# A minibinder against UPF0254 protein MK0012

The starting design is a 66-residue minibinder that lays its third strand along a strand of UPF0254 protein MK0012, from Methanopyri, and rests its helix against the neighbouring helices.

Target: MLRVATAECFTHGFVGREIHASASGYTGELGSEILGTELEGKVSVVAACFIPTVSGLRSLLGIDPPEPDEVSKSGAKAYREETDRKVAVMMARAVRERTGADVGIGTTAGIGRGAICLDDGEITLLGRTDVHANLLKPDERIRKRQLQGIKRSLVMFRAYFRCELDELLEEEWVEEVTRDLP

Starting binder: TIIKRTPDYLYVYIYEDGHVSWIFINLDDFADDDDDDDDAFKSGLKLLKRLFTGFDEDDAKIIDVN

Modelled complex:
Amino acid sequence: MLRVATAECFTHGFVGREIHASASGYTGELGSEILGTELEGKVSVVAACFIPTVSGLRSLLGIDPPEPDEVSKSGAKAYREETDRKVAVMMARAVRERTGADVGIGTTAGIGRGAICLDDGEITLLGRTDVHANLLKPDERIRKRQLQGIKRSLVMFRAYFRCELDELLEEEWVEEVTRDLP
Amino acid sequence: TIIKRTPDYLYVYIYEDGHVSWIFINLDDFADDDDDDDDAFKSGLKLLKRLFTGFDEDDAKIIDVN
């Protein structure tokens, strides 16, 4: 049984929900189009978290999040894409470690294309969308980025589950990152 | 903090400064626990405390959902 935990910002918890649905044998959902039936009885979502705030990263995952890259006049906080990449890695690792899952998935997006991370304690995969959006100046791209982020998170997990990472890493939107060591 | 409880899972809603965070916890994942629903809930609550260090179970409202 592969145990999975998710910590999600811009994907709003849908990644964890879709994996859980597919693993539980639900039909007709978005996850069954991408994930099929092969997860059933083989994957368990231990926990799925929706964390919409920087302070929530500290209180719910115990991480020390970076200072926001931009703050609007109303006080709304956002990361730029390079910071989103670092934060997604922190989220994936923290949720995996704190839940005892085999795999952690973290997602966040402020200004730019966002970041999607899958970490299993040995390998770290980092993905993105192709949709540039700005959380501080929202328009229709916010929803487009969110939808693509959900789908690409599921594609990354499917490739991990199938042991098809070589094929996944041929995509321009995915990379393997070196783990930072103390 | 509001906890909606079913035999299979917990939904935990955390309200702060006009924002809502939530945590889904799968109670069926506790294969090494006893098969008692109370033991699964206690295991799920233990996991919640590992995630949410500021959790105060005395202030939590538990709602059974079926």

Binder Trp22, Phe24 and Asn26 form backbone hydrogen bonds with target Phe50, Ala48 and Val46, respectively. Below, target residues are marked as such, and all others are the binder's. The structures and binding effects, however plausible, are computed rather than measured.

## Design 1: Ile23Ala, Asp29Ser, Phe52Pro

Alanine goes in place of Ile23, serine in place of Asp29 and proline in place of Phe52. The originals pack on target Cys49, bond to target Arg3 and Ser44, and cover target Leu60, respectively.

Relative to the starting design, the predicted interaction is far weaker. No reliable pose emerges, perhaps because two hydrophobic contacts shrink at once.

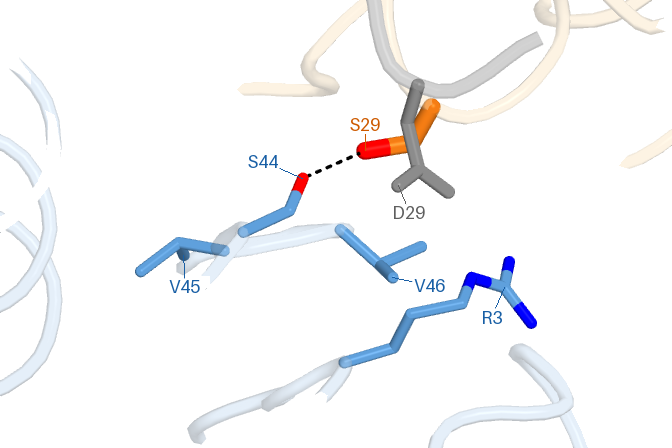
Serine in place of Asp29 near target Arg3 and Ser44, with the old side chain gray, the new one orange and target residues blue. Throughout, dashed lines are the polar contacts of just the one model drawn; the text goes by what most predictions agree on, which may be fewer bonds.

## Design 2: Val20Gly, Arg50Lys, Phe52Leu

Glycine in place of Val20, which grazes target Phe50 and Pro52, accompanies lysine in place of Arg50 and leucine in place of Phe52. Arg50 bonds to target Arg98 through both backbone and side chain, and Phe52 covers target Leu60.

Carrying these mutations, the binder is predicted to bind worse than the running best, still the starting design. Leu52 keeps the contact, but Ile14 leaves target Leu60 and Lys50 retains only the backbone bond. Either loss could matter.

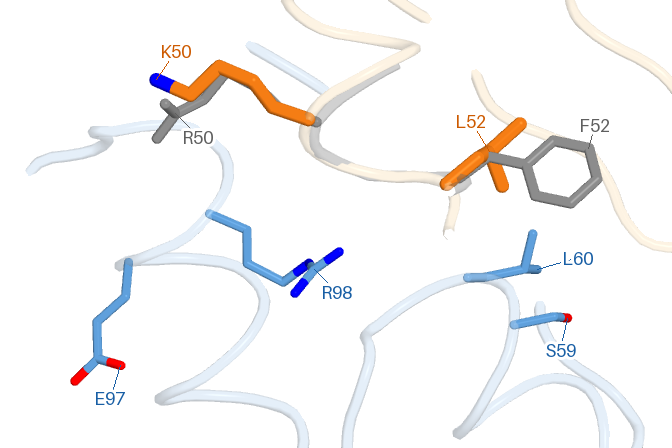
Leucine in place of Phe52 and lysine in place of Arg50, near target Leu60 and Arg98.

## Design 3: Phe24Leu, Arg50Lys

Leucine in place of Phe24, which packs on target His20, Val45 and Ala48, joins lysine in place of Arg50, the partner of target Arg98.

Per the model, this pair probably lowers affinity. Leu24 keeps the strand pairing but loses the packing, apparently too small to fill in for the ring. Lys50 again lacks the side-chain bond, although Leu51 gains a backbone bond to target Arg98.

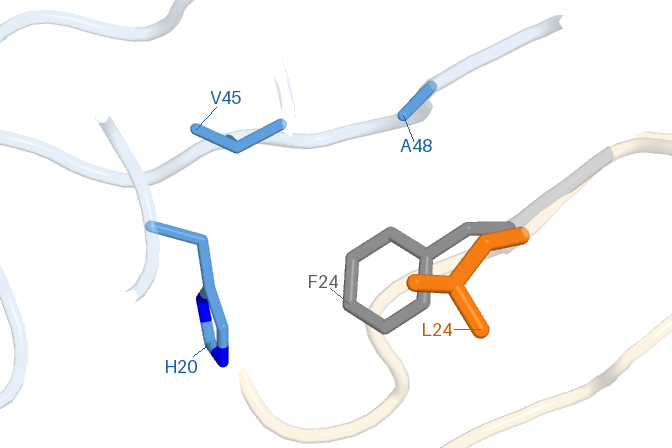
Leucine in place of Phe24, beside target His20, Val45 and Ala48.

## Design 4: Phe24Tyr, Leu47Asn

Tyrosine goes in place of Phe24, beside target His20, Val45 and Ala48, and asparagine in place of Leu47, which packs on target Thr99.

With both introduced, the predicted verdict for binding is severe impairment. The model cannot place the binder confidently. Both mutations put polar groups at packing positions, where shedding water may be costly.

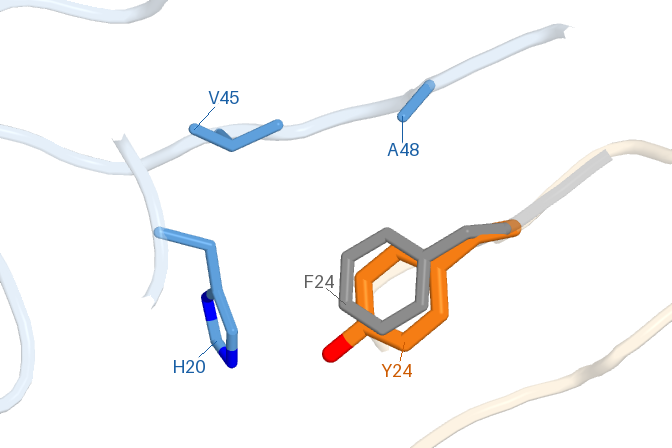
Tyrosine in place of Phe24, beside target His20, Val45 and Ala48.

## Design 5: Ile14Met, Phe24Leu

Methionine goes in place of Ile14, which contacts target Leu60, and leucine in place of Phe24, which contacts target His20, Val45 and Ala48.

These mutations are expected to make the binder bind worse. Met14 still reaches target Leu60 and His19 gains contact with target Pro52, so the lost packing at position 24 is the likelier cause.

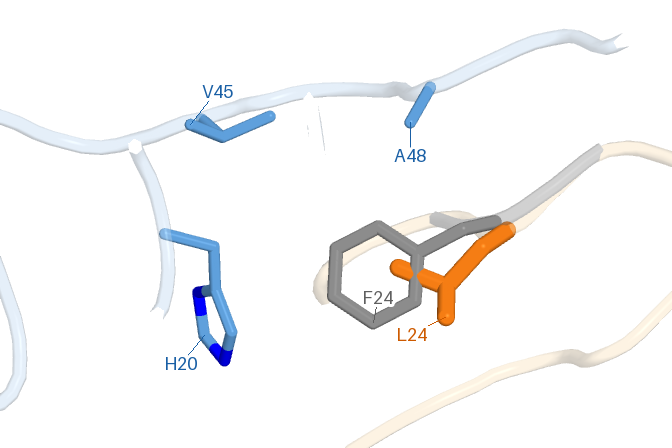
Leucine in place of Phe24, with target His20, Val45 and Ala48.

## Design 6: Leu47Ala, Leu51Lys

Alanine goes in place of Leu47 and lysine in place of Leu51. Both leucines rest on target Thr99.

For this variant, predicted affinity falls sharply, and the pose is uncertain. Shortening one leucine and putting a charge at the other probably spoils the helix's hydrophobic face.

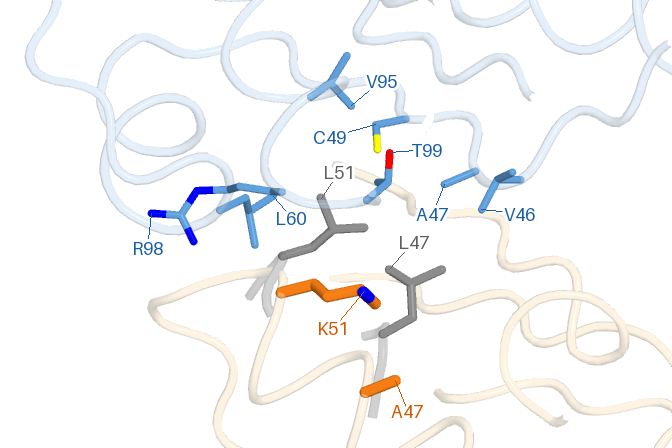
Lysine in place of Leu51 and alanine in place of Leu47, near target Cys49, Val95 and Thr99.

## Design 7: Trp22Gly, Phe52Tyr, Gly54Ser

This design has glycine in place of Trp22, tyrosine in place of Phe52 and serine in place of Gly54. Trp22 packs on target Gly13, Arg17, Ala48 and Phe50, Phe52 covers target Leu60, and Gly54 has no steady contact.

Relative to the running best, the modelled interaction is stronger, and all three carry forward. Gly22 keeps only the backbone bond to target Phe50, Tyr52 stays on target Leu60, and Ser54 remains uninvolved. The indole appears dispensable, but the contacts do not explain the gain.

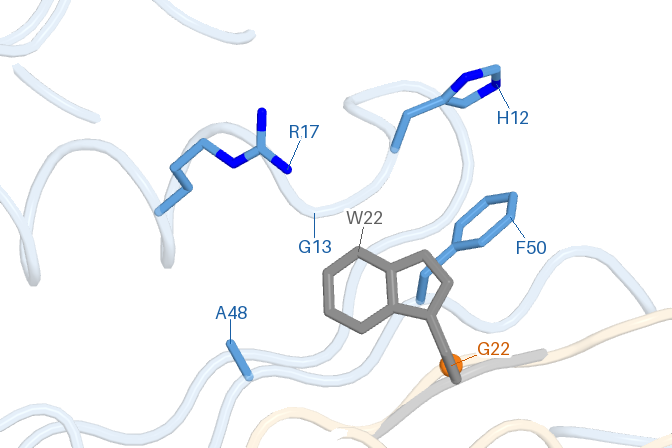
Glycine in place of Trp22, near target Gly13, Arg17, Ala48 and Phe50.

## Design 8: Thr53Pro, Asp58Lys

Proline goes in place of Thr53, which brushes target Ser59 and Arg98, and lysine in place of Asp58, which has no lasting contact.

Carrying these, the binder is predicted to bind better than the running best, and both are kept. Neither adds a contact, but Leu51 now packs on target Cys49 and Tyr52 on target Ser59. Proline may stiffen the loop and seat these neighbours, though the charge reversal could also contribute.

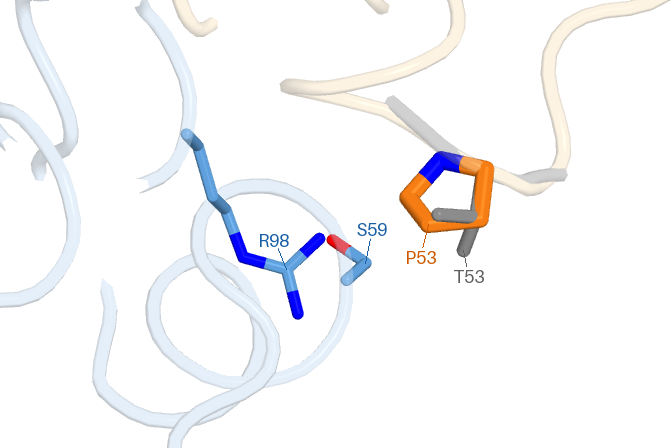
Proline in place of Thr53, near target Ser59 and Arg98.

## Design 9: Asp29Val, Lys46Arg, Asp64Asn

Valine goes in place of Asp29, arginine in place of Lys46 and asparagine in place of Asp64. Only Asp29 has a steady partner, forming a salt bridge with target Arg3.

Per the model, the trio probably boosts affinity, and it carries forward. Val29 merely skims target Ser44, Val45 and Val46, while the salt bridge and a bond from Asn26 to target Ser44 disappear. Exposed salt bridges often contribute little, but the source of the gain is unclear.

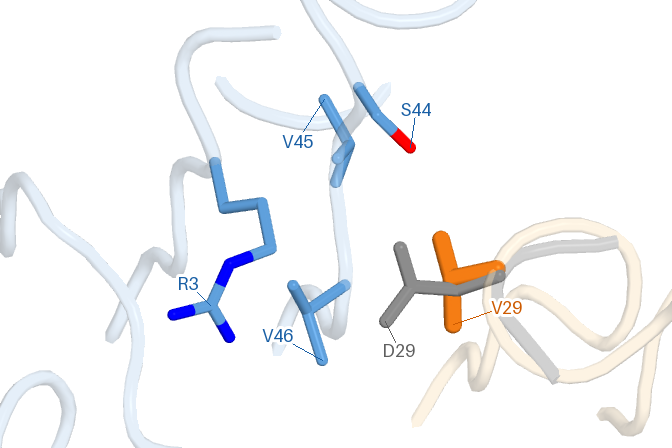
Valine in place of Asp29, near target Arg3, Ser44, Val45 and Val46.

## Design 10: Gly22Met, Leu51Asn, Pro53Gln

Methionine goes in place of Gly22, asparagine in place of Leu51 and glutamine in place of Pro53. The originals pair with target Phe50, pack on target Cys49 and Thr99, and brush target Ser59 and Arg98, respectively.

If these are introduced, the expected result is heavily impaired binding. No dependable pose is found. As in design 6, a polar residue at position 51 is a plausible culprit, though not an isolated one.

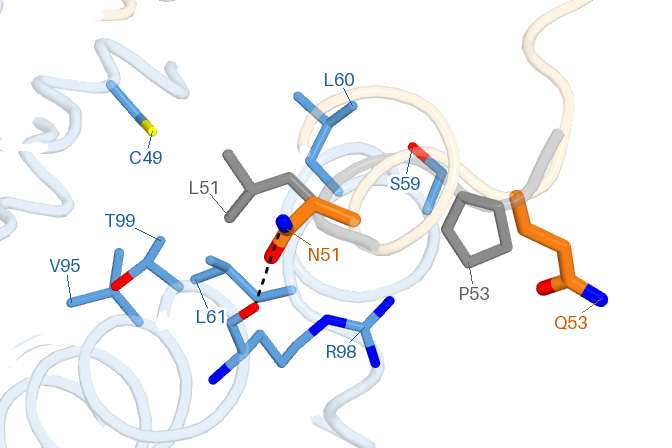
Asparagine in place of Leu51 and glutamine in place of Pro53, near target Cys49, Ser59 and Thr99.

## Design 11: Arg50Tyr, Pro53Gln

Tyrosine in place of Arg50, doubly bonded to target Arg98, comes with glutamine in place of Pro53, which lies lightly against target Ser59 and Arg98.

The pair makes the binder bind far worse in the prediction. Tyr50 keeps only the backbone bond, and Leu51 leaves target Cys49. That contact arrived with proline, suggesting that loop shape supports it.

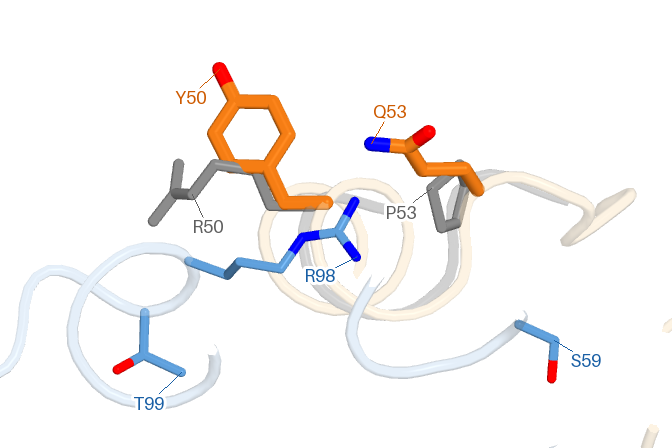
Tyrosine in place of Arg50 and glutamine in place of Pro53, near target Ser59, Arg98 and Thr99.

## Design 12: Thr1Val, Tyr15Phe, Asp35Thr

Valine goes in place of Thr1, phenylalanine in place of Tyr15 and threonine in place of Asp35. None of the originals steadily touches the target.

For this variant, computed affinity rises relative to the running best, and all three are retained. The new residues make no steady contacts either, so any benefit is presumably indirect.

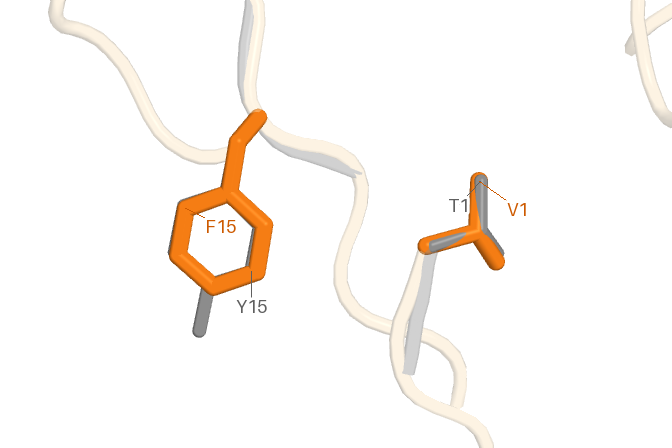
Valine in place of Thr1 and phenylalanine in place of Tyr15, with no target residue close enough to draw.

## Design 13: Tyr11Asp, Lys42Arg

Aspartate goes in place of Tyr11 and arginine in place of Lys42, both positions without stable target contacts.

Relative to the running best, the predicted interaction is about equally strong, and the pair is dropped. Neither new residue engages the target, and Ser21's added contact with target Leu60 brings no evident benefit.

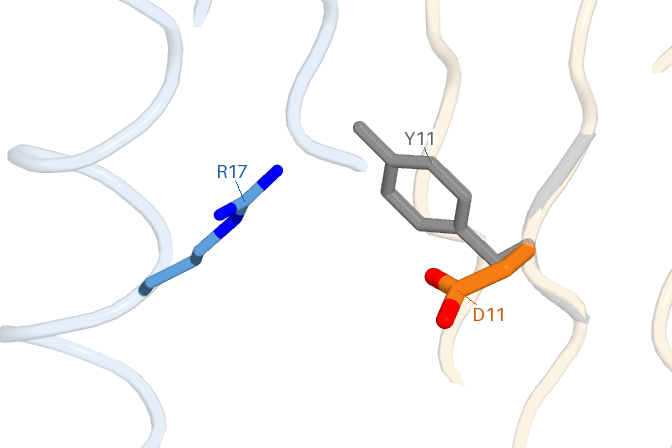
Aspartate in place of Tyr11, with target Arg17.

## Design 14: Tyr11Asp, Lys42Arg, Val65Leu

Aspartate in place of Tyr11 and arginine in place of Lys42 return with leucine in place of Val65. None of the originals holds a target contact.

Carrying these, the binder is expected to bind much like the running best, which stands. All three still lack steady partners, probably explaining the tolerance.

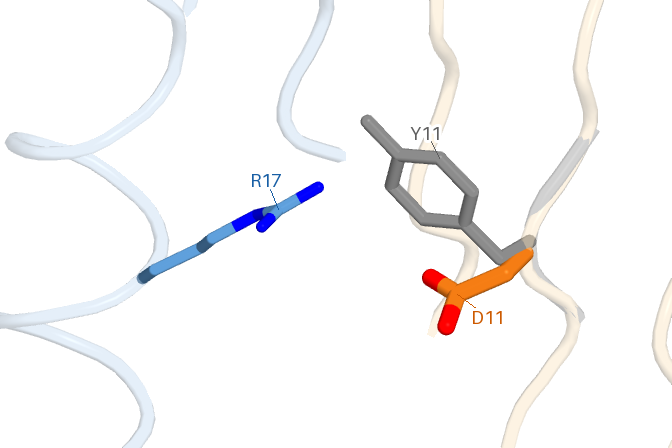
Aspartate in place of Tyr11, again with target Arg17.

## Design 15: Val20Arg, Val29Phe, Leu47Asn

Arginine goes in place of Val20, phenylalanine in place of Val29 and asparagine in place of Leu47. Val20 grazes target Phe50 and Pro52, Val29 by now packs on target Val46, and Leu47 on target Thr99.

Per the model, these probably lower affinity greatly. Arg20 and Phe29 preserve the old contacts, but Asn47 leaves target Thr99 and only skims target Val46. Together with design 4, this suggests that position 47 suits a hydrophobic residue.

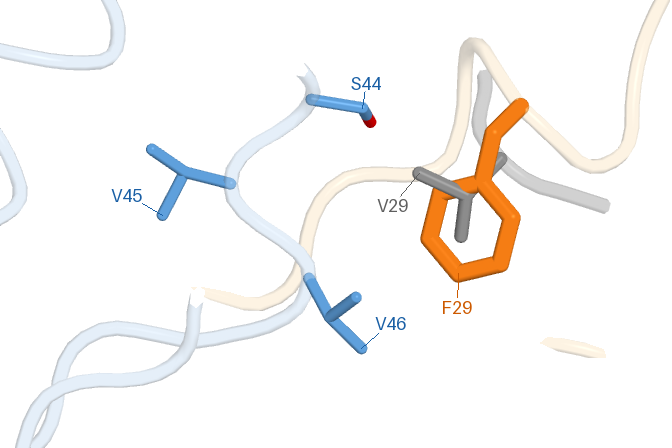
Phenylalanine in place of Val29, near target Ser44, Val45 and Val46.

## Design 16: Leu47Phe, Arg50Glu

Phenylalanine goes in place of Leu47, which rests on target Thr99, and glutamate in place of Arg50, which bonds to target Arg98.

With these introduced, the predicted verdict is impairment. Phe47 reaches target Val46, Ala47 and Thr99, but Glu50 keeps only the backbone bond. Leu51 trades its packing for a backbone bond to target Arg98, and Ile14 leaves target Leu60. The larger ring may displace the helix, and glutamate cannot donate arginine's side-chain bond to the target backbone.

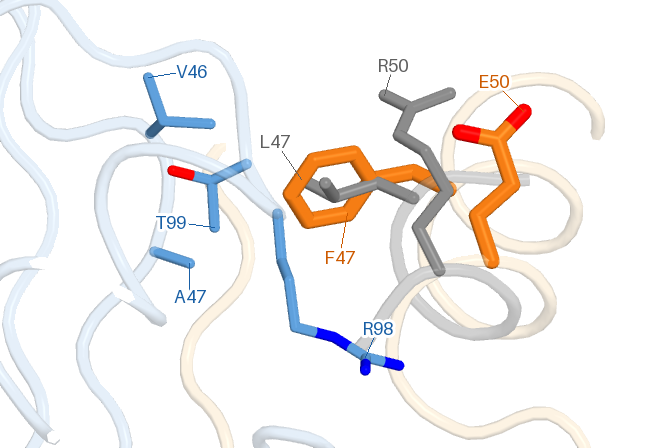
Phenylalanine in place of Leu47 and glutamate in place of Arg50, near target Val46, Ala47, Arg98 and Thr99.

## The best design

Design 12, combining its mutations with those of designs 7, 8 and 9, is the overall best. It is predicted to bind far better than the start, with a confidently modelled interface.

Final binder: VIIKRTPDYLYVYIFEDGHVSGIFINLDVFADDDTDDDDAFKSGLRLLKRLYPSFDEKDAKIINVN

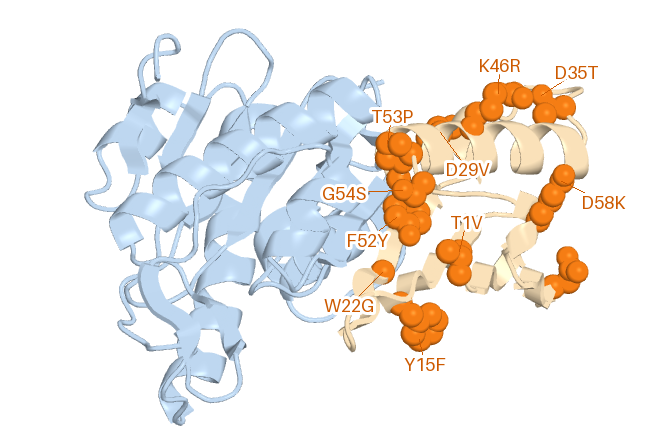
The final complex, with the target pale blue, the binder pale orange and side chains that differ from the start as orange spheres.

## What this target wants

The predictions favor backbone pairing from binder positions 22, 24 and 26 to target Phe50, Ala48 and Val46. Glycine suffices at 22, while phenylalanine is favored at 24, against target His20, Val45 and Ala48. Ile14, Ile23, Leu47, Leu51 and Tyr52 supply packing across target Cys49, Leu60 and Thr99. Arginine at 50 bonds to the backbone of target Arg98, proline suits 53, and valine at 29 can stand in for the salt bridge.

The predictions argue against shrinking Phe24, putting polar residues at 47 or 51, or replacing Arg50 or Pro53. Because mutations always came in groups, these individual preferences remain inferences.